# Designing a minibinder for an SGT1-like protein

The target is the SGT1-like protein, MIS12 kinetochore complex assembly cochaperone, from Boreoeutheria.

Target sequence: MAAAAAGPATAQTFCRSFSDALIDEDPQAALEELTKALEQKPDDAQYYCQRAYCHILLGNYCDAVADAKKSLEFNPNNPTAMLRKGICEYHKKNYAAALETFTEGQKLDSKMISYFLC

Starting binder: GEEMKEKKKILELIEQLPEAKERGDKELLKEIIKKFVESKNPVALFILFMILADGEFDEEDLKEFLEFLRDNNIFSEDSPRFLKIVKMLEKAQ

Every structure here, and every gain, loss or tie in binding, is computed rather than measured.

## The binder's first and third helices

Problem: Binder Ile14 rests on target Tyr95, Met50 lies against target Tyr90 and Phe102, and Ser79 has no lasting contact. Does predicted binding rise on swapping isoleucine 14 to valine, methionine 50 to isoleucine and serine 79 to isoleucine?

Solution: No, it falls sharply, and the start remains the parent sequence. Val14 and Ile50 keep their partners, but the backbone hydrogen bonds from binder positions 50 and 51 to target Tyr90 disappear. Branched isoleucine may seat the helix less well than flexible methionine.

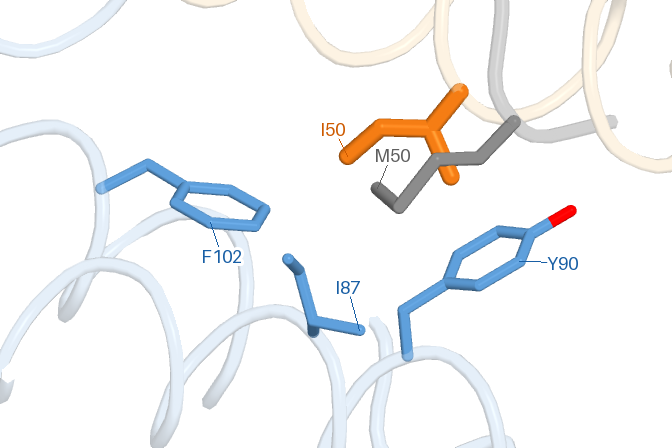
Methionine 50 to isoleucine near target Ile87, Tyr90 and Phe102, with the old side chain gray, the new orange and the target's residues blue. These views use one predicted model apiece and draw its polar contacts as dashes; the description keeps to bonds found in a majority of the models.

Problem: Binder Glu3 forms a salt bridge with target Lys107, Asp54 hydrogen-bonds to target Tyr90, and Phe75 is uninvolved. Is the candidate with glutamate 3 to proline, aspartate 54 to asparagine and phenylalanine 75 to tyrosine a worse predicted binder than the parent sequence?

Solution: Yes, much worse. Pro3 loses the bridge, Asn54 only grazes target Tyr90, and Tyr75 brushes target Cys118. Losing two polar links probably matters.

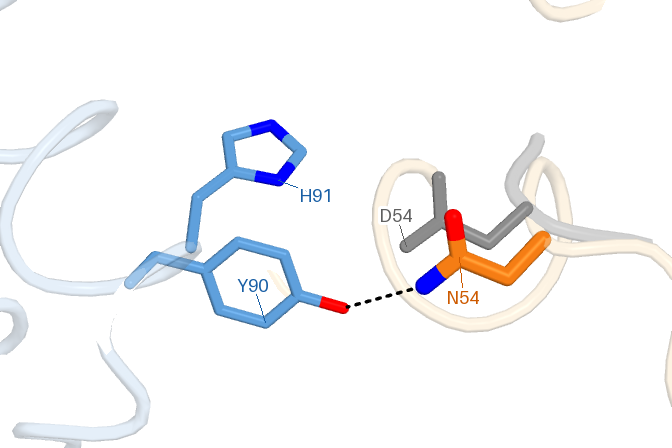
Aspartate 54 to asparagine beside target Tyr90 and His91.

Problem: Binder Lys7 lies across target Leu99 and Thr103 and pairs with Glu100, while binder Lys34 has no steady partner. True or false: lysine 7 to glutamine with lysine 34 to arginine changes predicted binding very little.

Solution: True, so the parent sequence stays. Gln7 keeps only target Leu99, and Arg34 adds no contact. This salt bridge seems dispensable, perhaps because water competes for exposed charges.

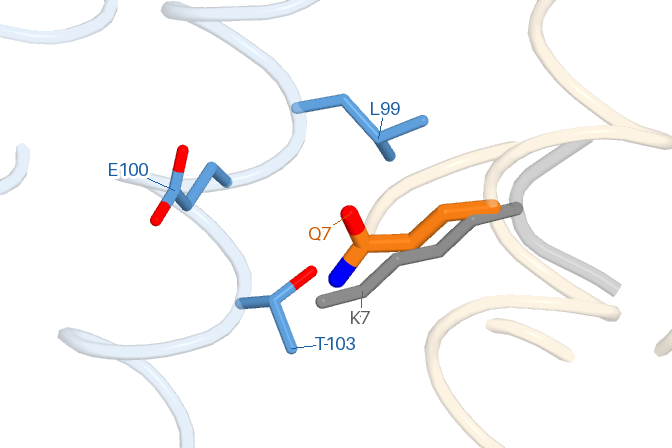
Lysine 7 to glutamine near target Leu99, Glu100 and Thr103.

Problem: Binder Glu3, Lys7 and Asp54 make polar links to target Lys107, Glu100 and Tyr90, respectively. What do glutamate 3 to tyrosine, lysine 7 to tyrosine and aspartate 54 to phenylalanine do to binding?

Solution: They are predicted to weaken it. The binder shifts and all three links go. Tyr7 meets target Leu99 and Phe54 meets target Ala6, Tyr90 and His91, but this aromatic packing apparently cannot compensate.

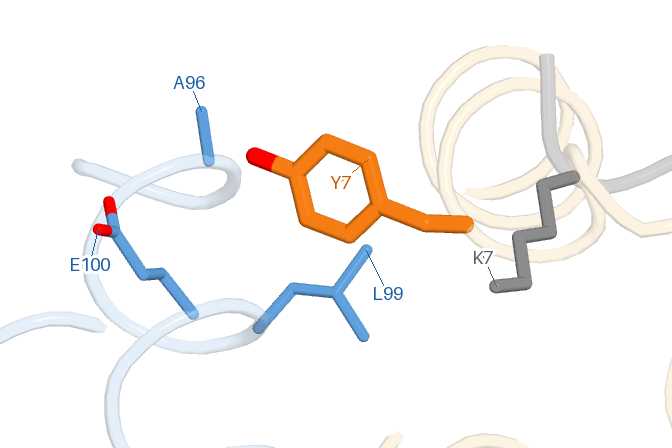
Lysine 7 to tyrosine near target Ala96, Leu99 and Glu100, with the old binder overlaid on the new pose.

Problem: Binder Met50, Ile51 and Asp54 all hydrogen-bond to target Tyr90. Do methionine 50 to lysine, isoleucine 51 to leucine and aspartate 54 to phenylalanine weaken or strengthen the modelled grip?

Solution: They weaken it greatly. The binder moves and loses those bonds, with Lys50 now against target Leu83 and Phe54 against target Leu83 and Ile87. A charge probably suits this oily surface poorly.

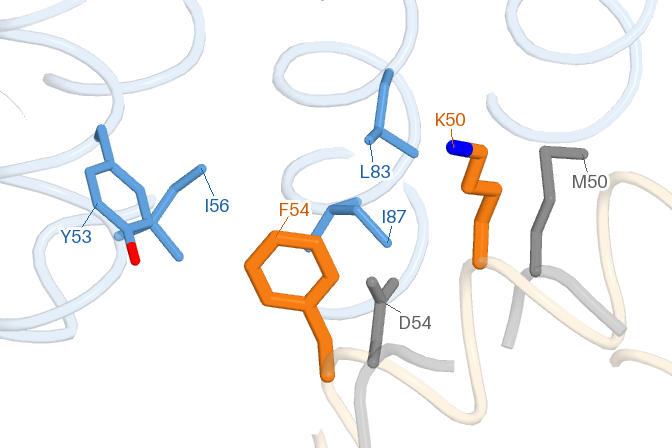
Methionine 50 to lysine and aspartate 54 to phenylalanine, overlaid in the new pose near target Tyr53, Ile56, Leu83 and Ile87.

Problem: Binder Phe49 covers target Leu117, and Met50 spans target Tyr90 and Phe102. Is phenylalanine 49 to leucine with methionine 50 to threonine an upgrade?

Solution: No, a predicted downgrade. Leu49 turns to target Phe14, while Thr50 keeps target Tyr90 but misses Phe102, and the backbone bonds to Tyr90 vanish again. All three replacements of Met50 lose them, suggesting that its long, nonpolar side chain helps position the helix.

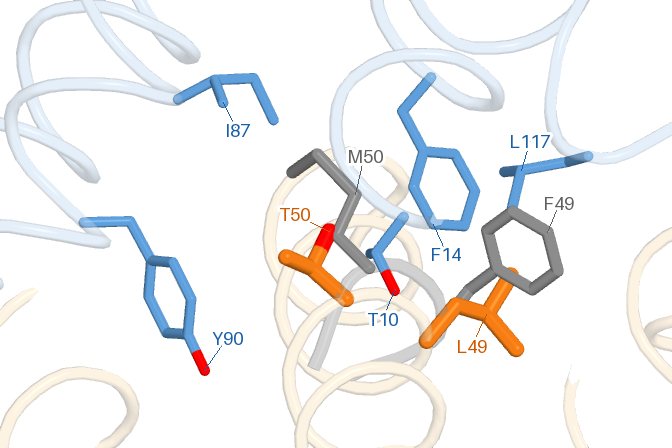
Methionine 50 to threonine and phenylalanine 49 to leucine, overlaid in the new pose near target Phe14, Tyr90 and Leu117.

Problem: Binder Ile10 leans on target Leu99, and Ser79 has no partner. Does predicted binding rise after isoleucine 10 to leucine and serine 79 to glutamate?

Solution: No, it falls. Leu10 scarcely reaches target Leu99, Glu79 finds nothing, and binder Leu11 leaves target Tyr95. Isoleucine and leucine are the same size, so shape may matter here.

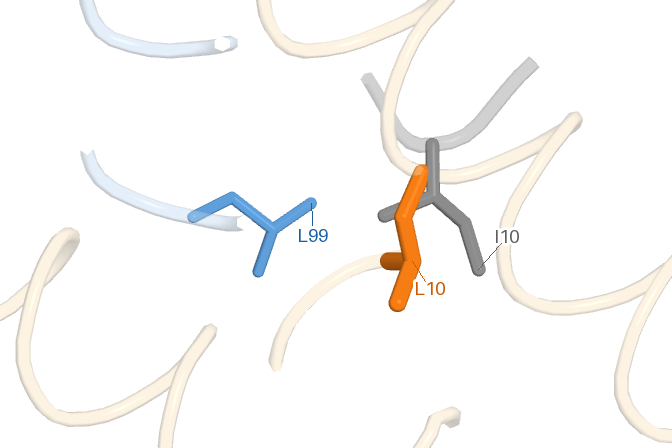
Isoleucine 10 to leucine beside target Leu99, with the old binder overlaid on the new pose.

## Around target Phe102 and Leu117

Problem: Binder Phe46 nestles among target Leu83, Phe102, Ile113, Phe116 and Leu117, and Ile47 touches target Leu99 and Phe102. Do phenylalanine 46 to lysine and isoleucine 47 to valine make a worse predicted binder than the parent sequence?

Solution: Yes, far worse. No reliable bound arrangement emerges, so there are no new contacts to read. Burying a charge in this hydrophobic pocket would probably be costly.

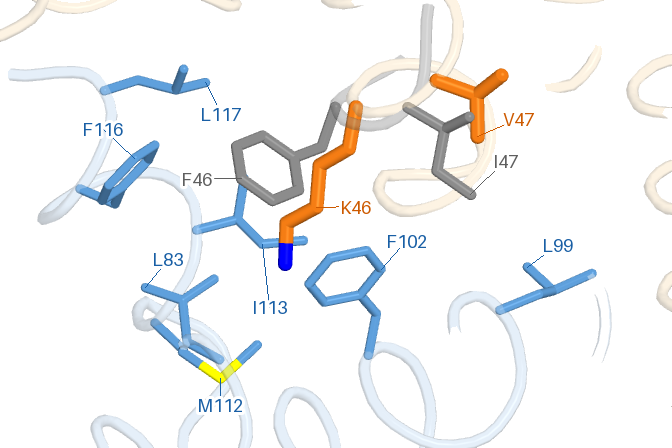
Phenylalanine 46 to lysine and isoleucine 47 to valine, placed on the earlier pose near target Leu83, Leu99, Phe102, Ile113 and Phe116.

Problem: Binder Phe46 fills that pocket, while Phe75 has no steady contact. True or false: phenylalanine 46 to asparagine with phenylalanine 75 to tyrosine hardly changes predicted binding.

Solution: False; it deteriorates badly. Asn46 merely skims target Ile113, Ser114 and Leu117, Tyr75 stays uninvolved, and binder Leu11, Val43 and Ile47 release target Leu99. Even without a charge, a small polar group seems a poor substitute for the ring.

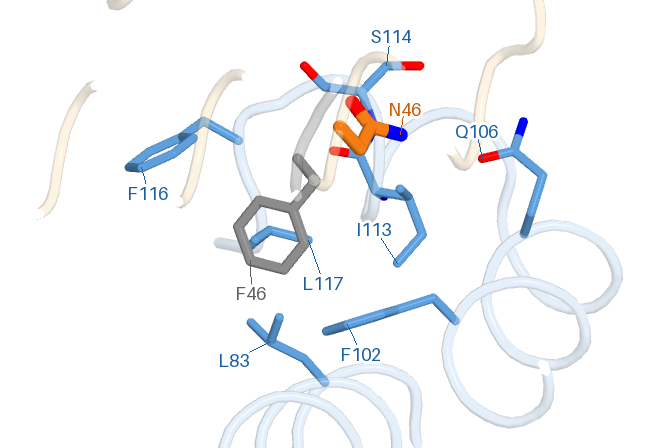
Phenylalanine 46 to asparagine among target Leu83, Phe102, Ile113, Phe116 and Leu117.

Problem: Binder Phe49 touches target Leu117, Ile51 touches target Tyr90, and Arg81, in the fifth helix, has no lasting contact. What do phenylalanine 49 to leucine, isoleucine 51 to leucine and arginine 81 to lysine do to binding?

Solution: They are predicted to strengthen it, and this candidate becomes the parent sequence. Lys81 settles against target Leu117, perhaps through its hydrocarbon stem. Leu49 has no steady contact in this model, and Leu51 stays on target Tyr90 without its hydrogen bond, so the contacts explain little. Both leucines appeared in weaker candidates, a reminder that combined swaps share credit and blame.

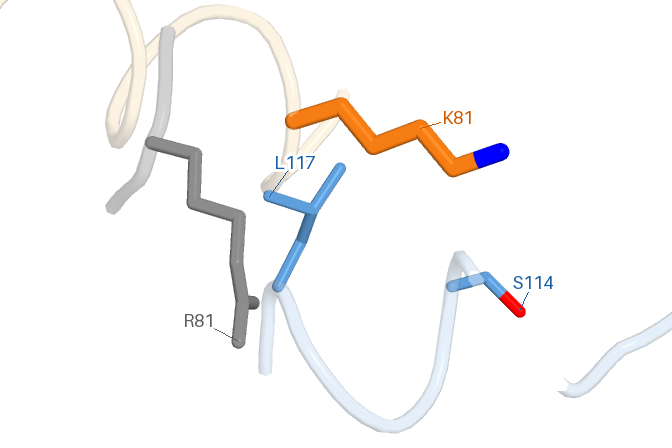
Arginine 81 to lysine near target Ser114 and Leu117, with the old binder overlaid on the new pose.

Problem: Binder Ile47 touches target Leu99 and Phe102, and Lys81 touches target Leu117. Do isoleucine 47 to threonine and lysine 81 to isoleucine loosen or tighten the modelled grip?

Solution: They loosen it considerably. The binder repositions, Thr47 loses target Phe102, and Ile81 has no steady partner. Both side chains may be too short.

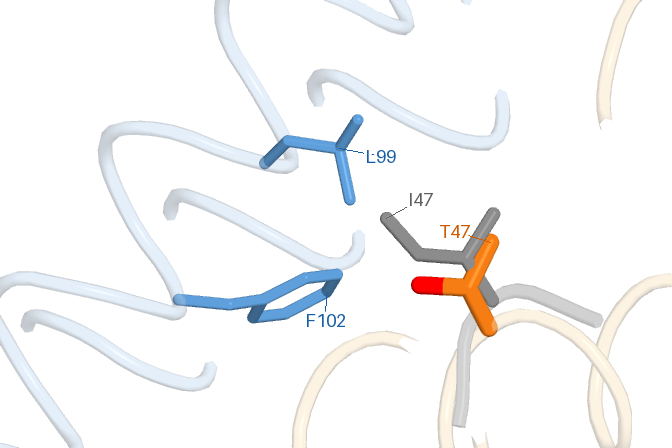
Isoleucine 47 to threonine beside target Leu99 and Phe102.

Problem: Binder Lys7 pairs with target Glu100, Phe46 occupies the pocket, and Asp54 bonds to target Tyr90. Is the combination of lysine 7 to arginine, phenylalanine 46 to asparagine and aspartate 54 to asparagine an upgrade?

Solution: No, a large predicted downgrade. In a shifted pose, Arg7 keeps only target Leu99, while Asn46 and Asn54 just brush target Gln106 and Ile87, respectively. The vacated pocket is again a likely cause.

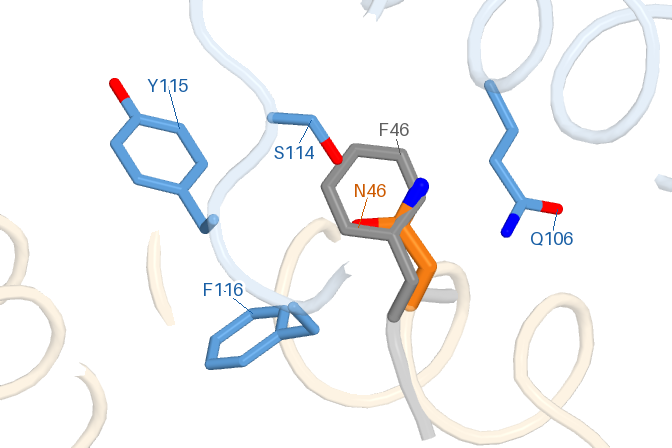
Phenylalanine 46 to asparagine, overlaid in the new pose near target Gln106, Ser114, Tyr115 and Phe116.

## The rim and the pocket

Problem: Neither binder Pro18 nor Asp71 holds a steady contact with the target. Does predicted binding rise after proline 18 to isoleucine and aspartate 71 to asparagine?

Solution: Yes, it rises, and both swaps join the parent sequence. Ile18 reaches target Tyr95, binder Lys81 gains target Tyr115, and Asn71 remains uninvolved. Isoleucine plausibly extends the hydrophobic stripe of binder Leu11 and Ile14, and removing proline may steady the helix.

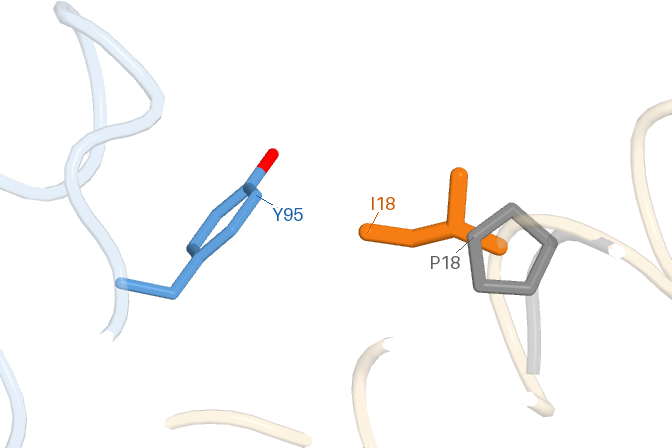
Proline 18 to isoleucine beside target Tyr95.

Problem: Binder Glu3 pairs with target Lys107 but sits near the like-charged Glu104. Binder Leu49 now touches target Leu117, and Ala92 has no partner. Do glutamate 3 to isoleucine, leucine 49 to glutamate and alanine 92 to isoleucine make a worse predicted binder?

Solution: Yes, worse than the parent sequence. The pose changes, neither isoleucine finds a partner, and Glu49 hardly reaches target Leu117. Any relief from repulsion is apparently outweighed by the lost bridge and packing.

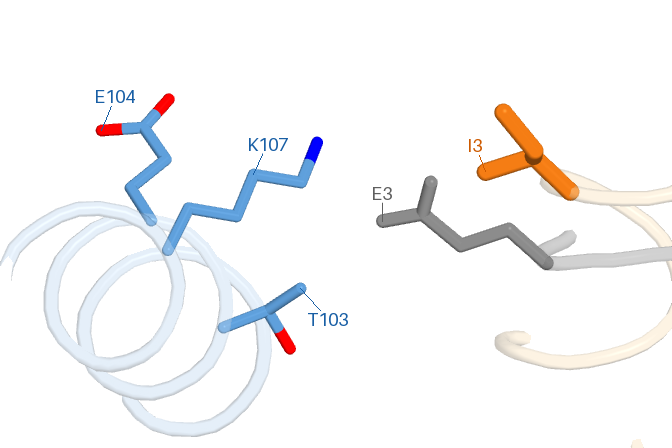
Glutamate 3 to isoleucine near target Thr103, Glu104 and Lys107.

Problem: Binder Leu11 covers target Tyr95, Ala96 and Leu99, and Phe46 sits in the pocket. True or false: leucine 11 to lysine with phenylalanine 46 to leucine leaves predicted binding nearly unchanged.

Solution: False; it deteriorates. Lys11 only grazes target Ala96 and Leu99. Leu46 keeps target Phe102, Ile113 and Phe116 but misses Leu83. The setback is milder than in candidates with a polar residue at 46, suggesting that leucine partly fills the pocket.

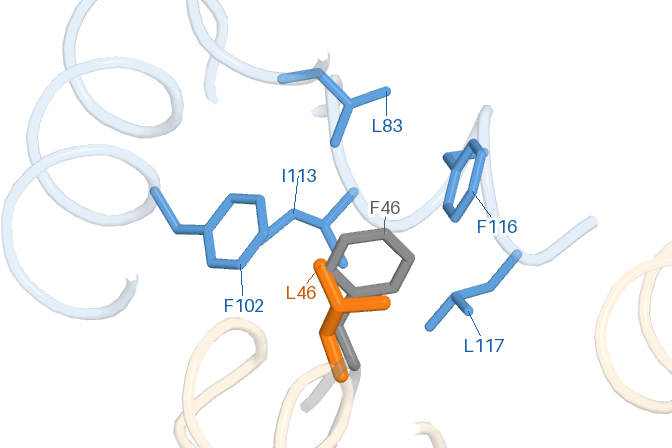
Phenylalanine 46 to leucine among target Leu83, Phe102, Ile113, Phe116 and Leu117.

Problem: Binder Pro42 touches target Ile113, Val43 touches target Leu99 and Phe102, and Ile85 touches target Phe116. What do proline 42 to glutamate, valine 43 to alanine and isoleucine 85 to asparagine do to binding?

Solution: Nothing notable; predicted binding holds steady, and the parent sequence stays. Glu42 hydrogen-bonds to target Gln106, Ala43 keeps target Phe102, and Asn85 still meets target Phe116. The new bond may offset lost packing.

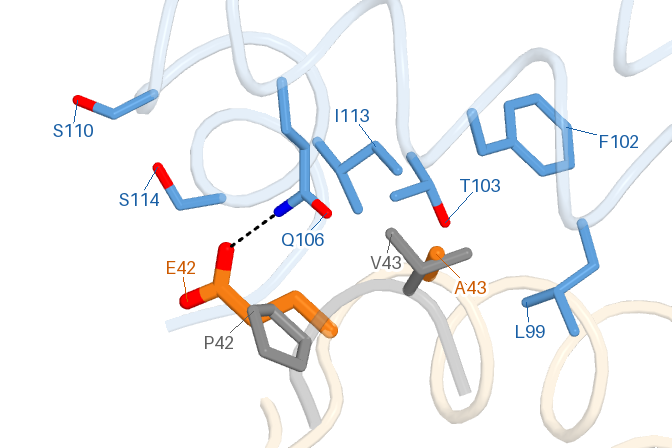
Valine 43 to alanine and proline 42 to glutamate near target Leu99, Phe102, Gln106 and Ile113.

## What the target wants

The best design, predicted to bind far better than the start, carries Ile18, Leu49, Leu51, Asn71 and Lys81.

Final binder: GEEMKEKKKILELIEQLIEAKERGDKELLKEIIKKFVESKNPVALFILLMLLADGEFDEEDLKEFLEFLRNNNIFSEDSPKFLKIVKMLEKAQ

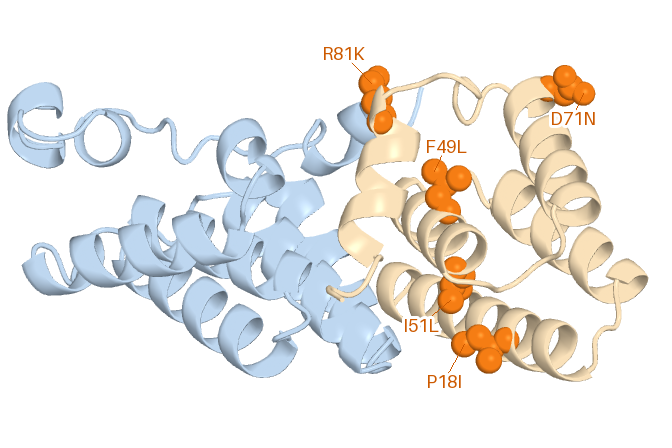
The final complex, with the target pale blue, the binder pale orange and side chains that differ from the start as orange spheres.

The predictions favor a hydrophobic center on the binder's third helix: aromatic Phe46 in the pocket of target Leu83, Phe102, Ile113 and Phe116, Ile47 against target Leu99 and Phe102, and long, flexible Met50 by target Tyr90. In the final model, Met50 and Leu51 both make backbone hydrogen bonds to that tyrosine.

They also favor a nonpolar stripe of binder Ile10, Leu11, Ile14 and Ile18 over target Tyr95, Ala96 and Leu99. Binder Leu49 covers target Leu117, while Lys81 lies along target Tyr115 and Phe116 and bonds to the nearby backbone. Binder Glu3 and Asp54 seem worth keeping, though they were never swapped alone and Asp54 is not among the final contacts. Positions 7, 42, 43 and 85 look more forgiving.

Above all, the predictions argue against charged or polar side chains at binder positions 46, 47 and 50, and against shortening those that reach target Phe102 from these three positions.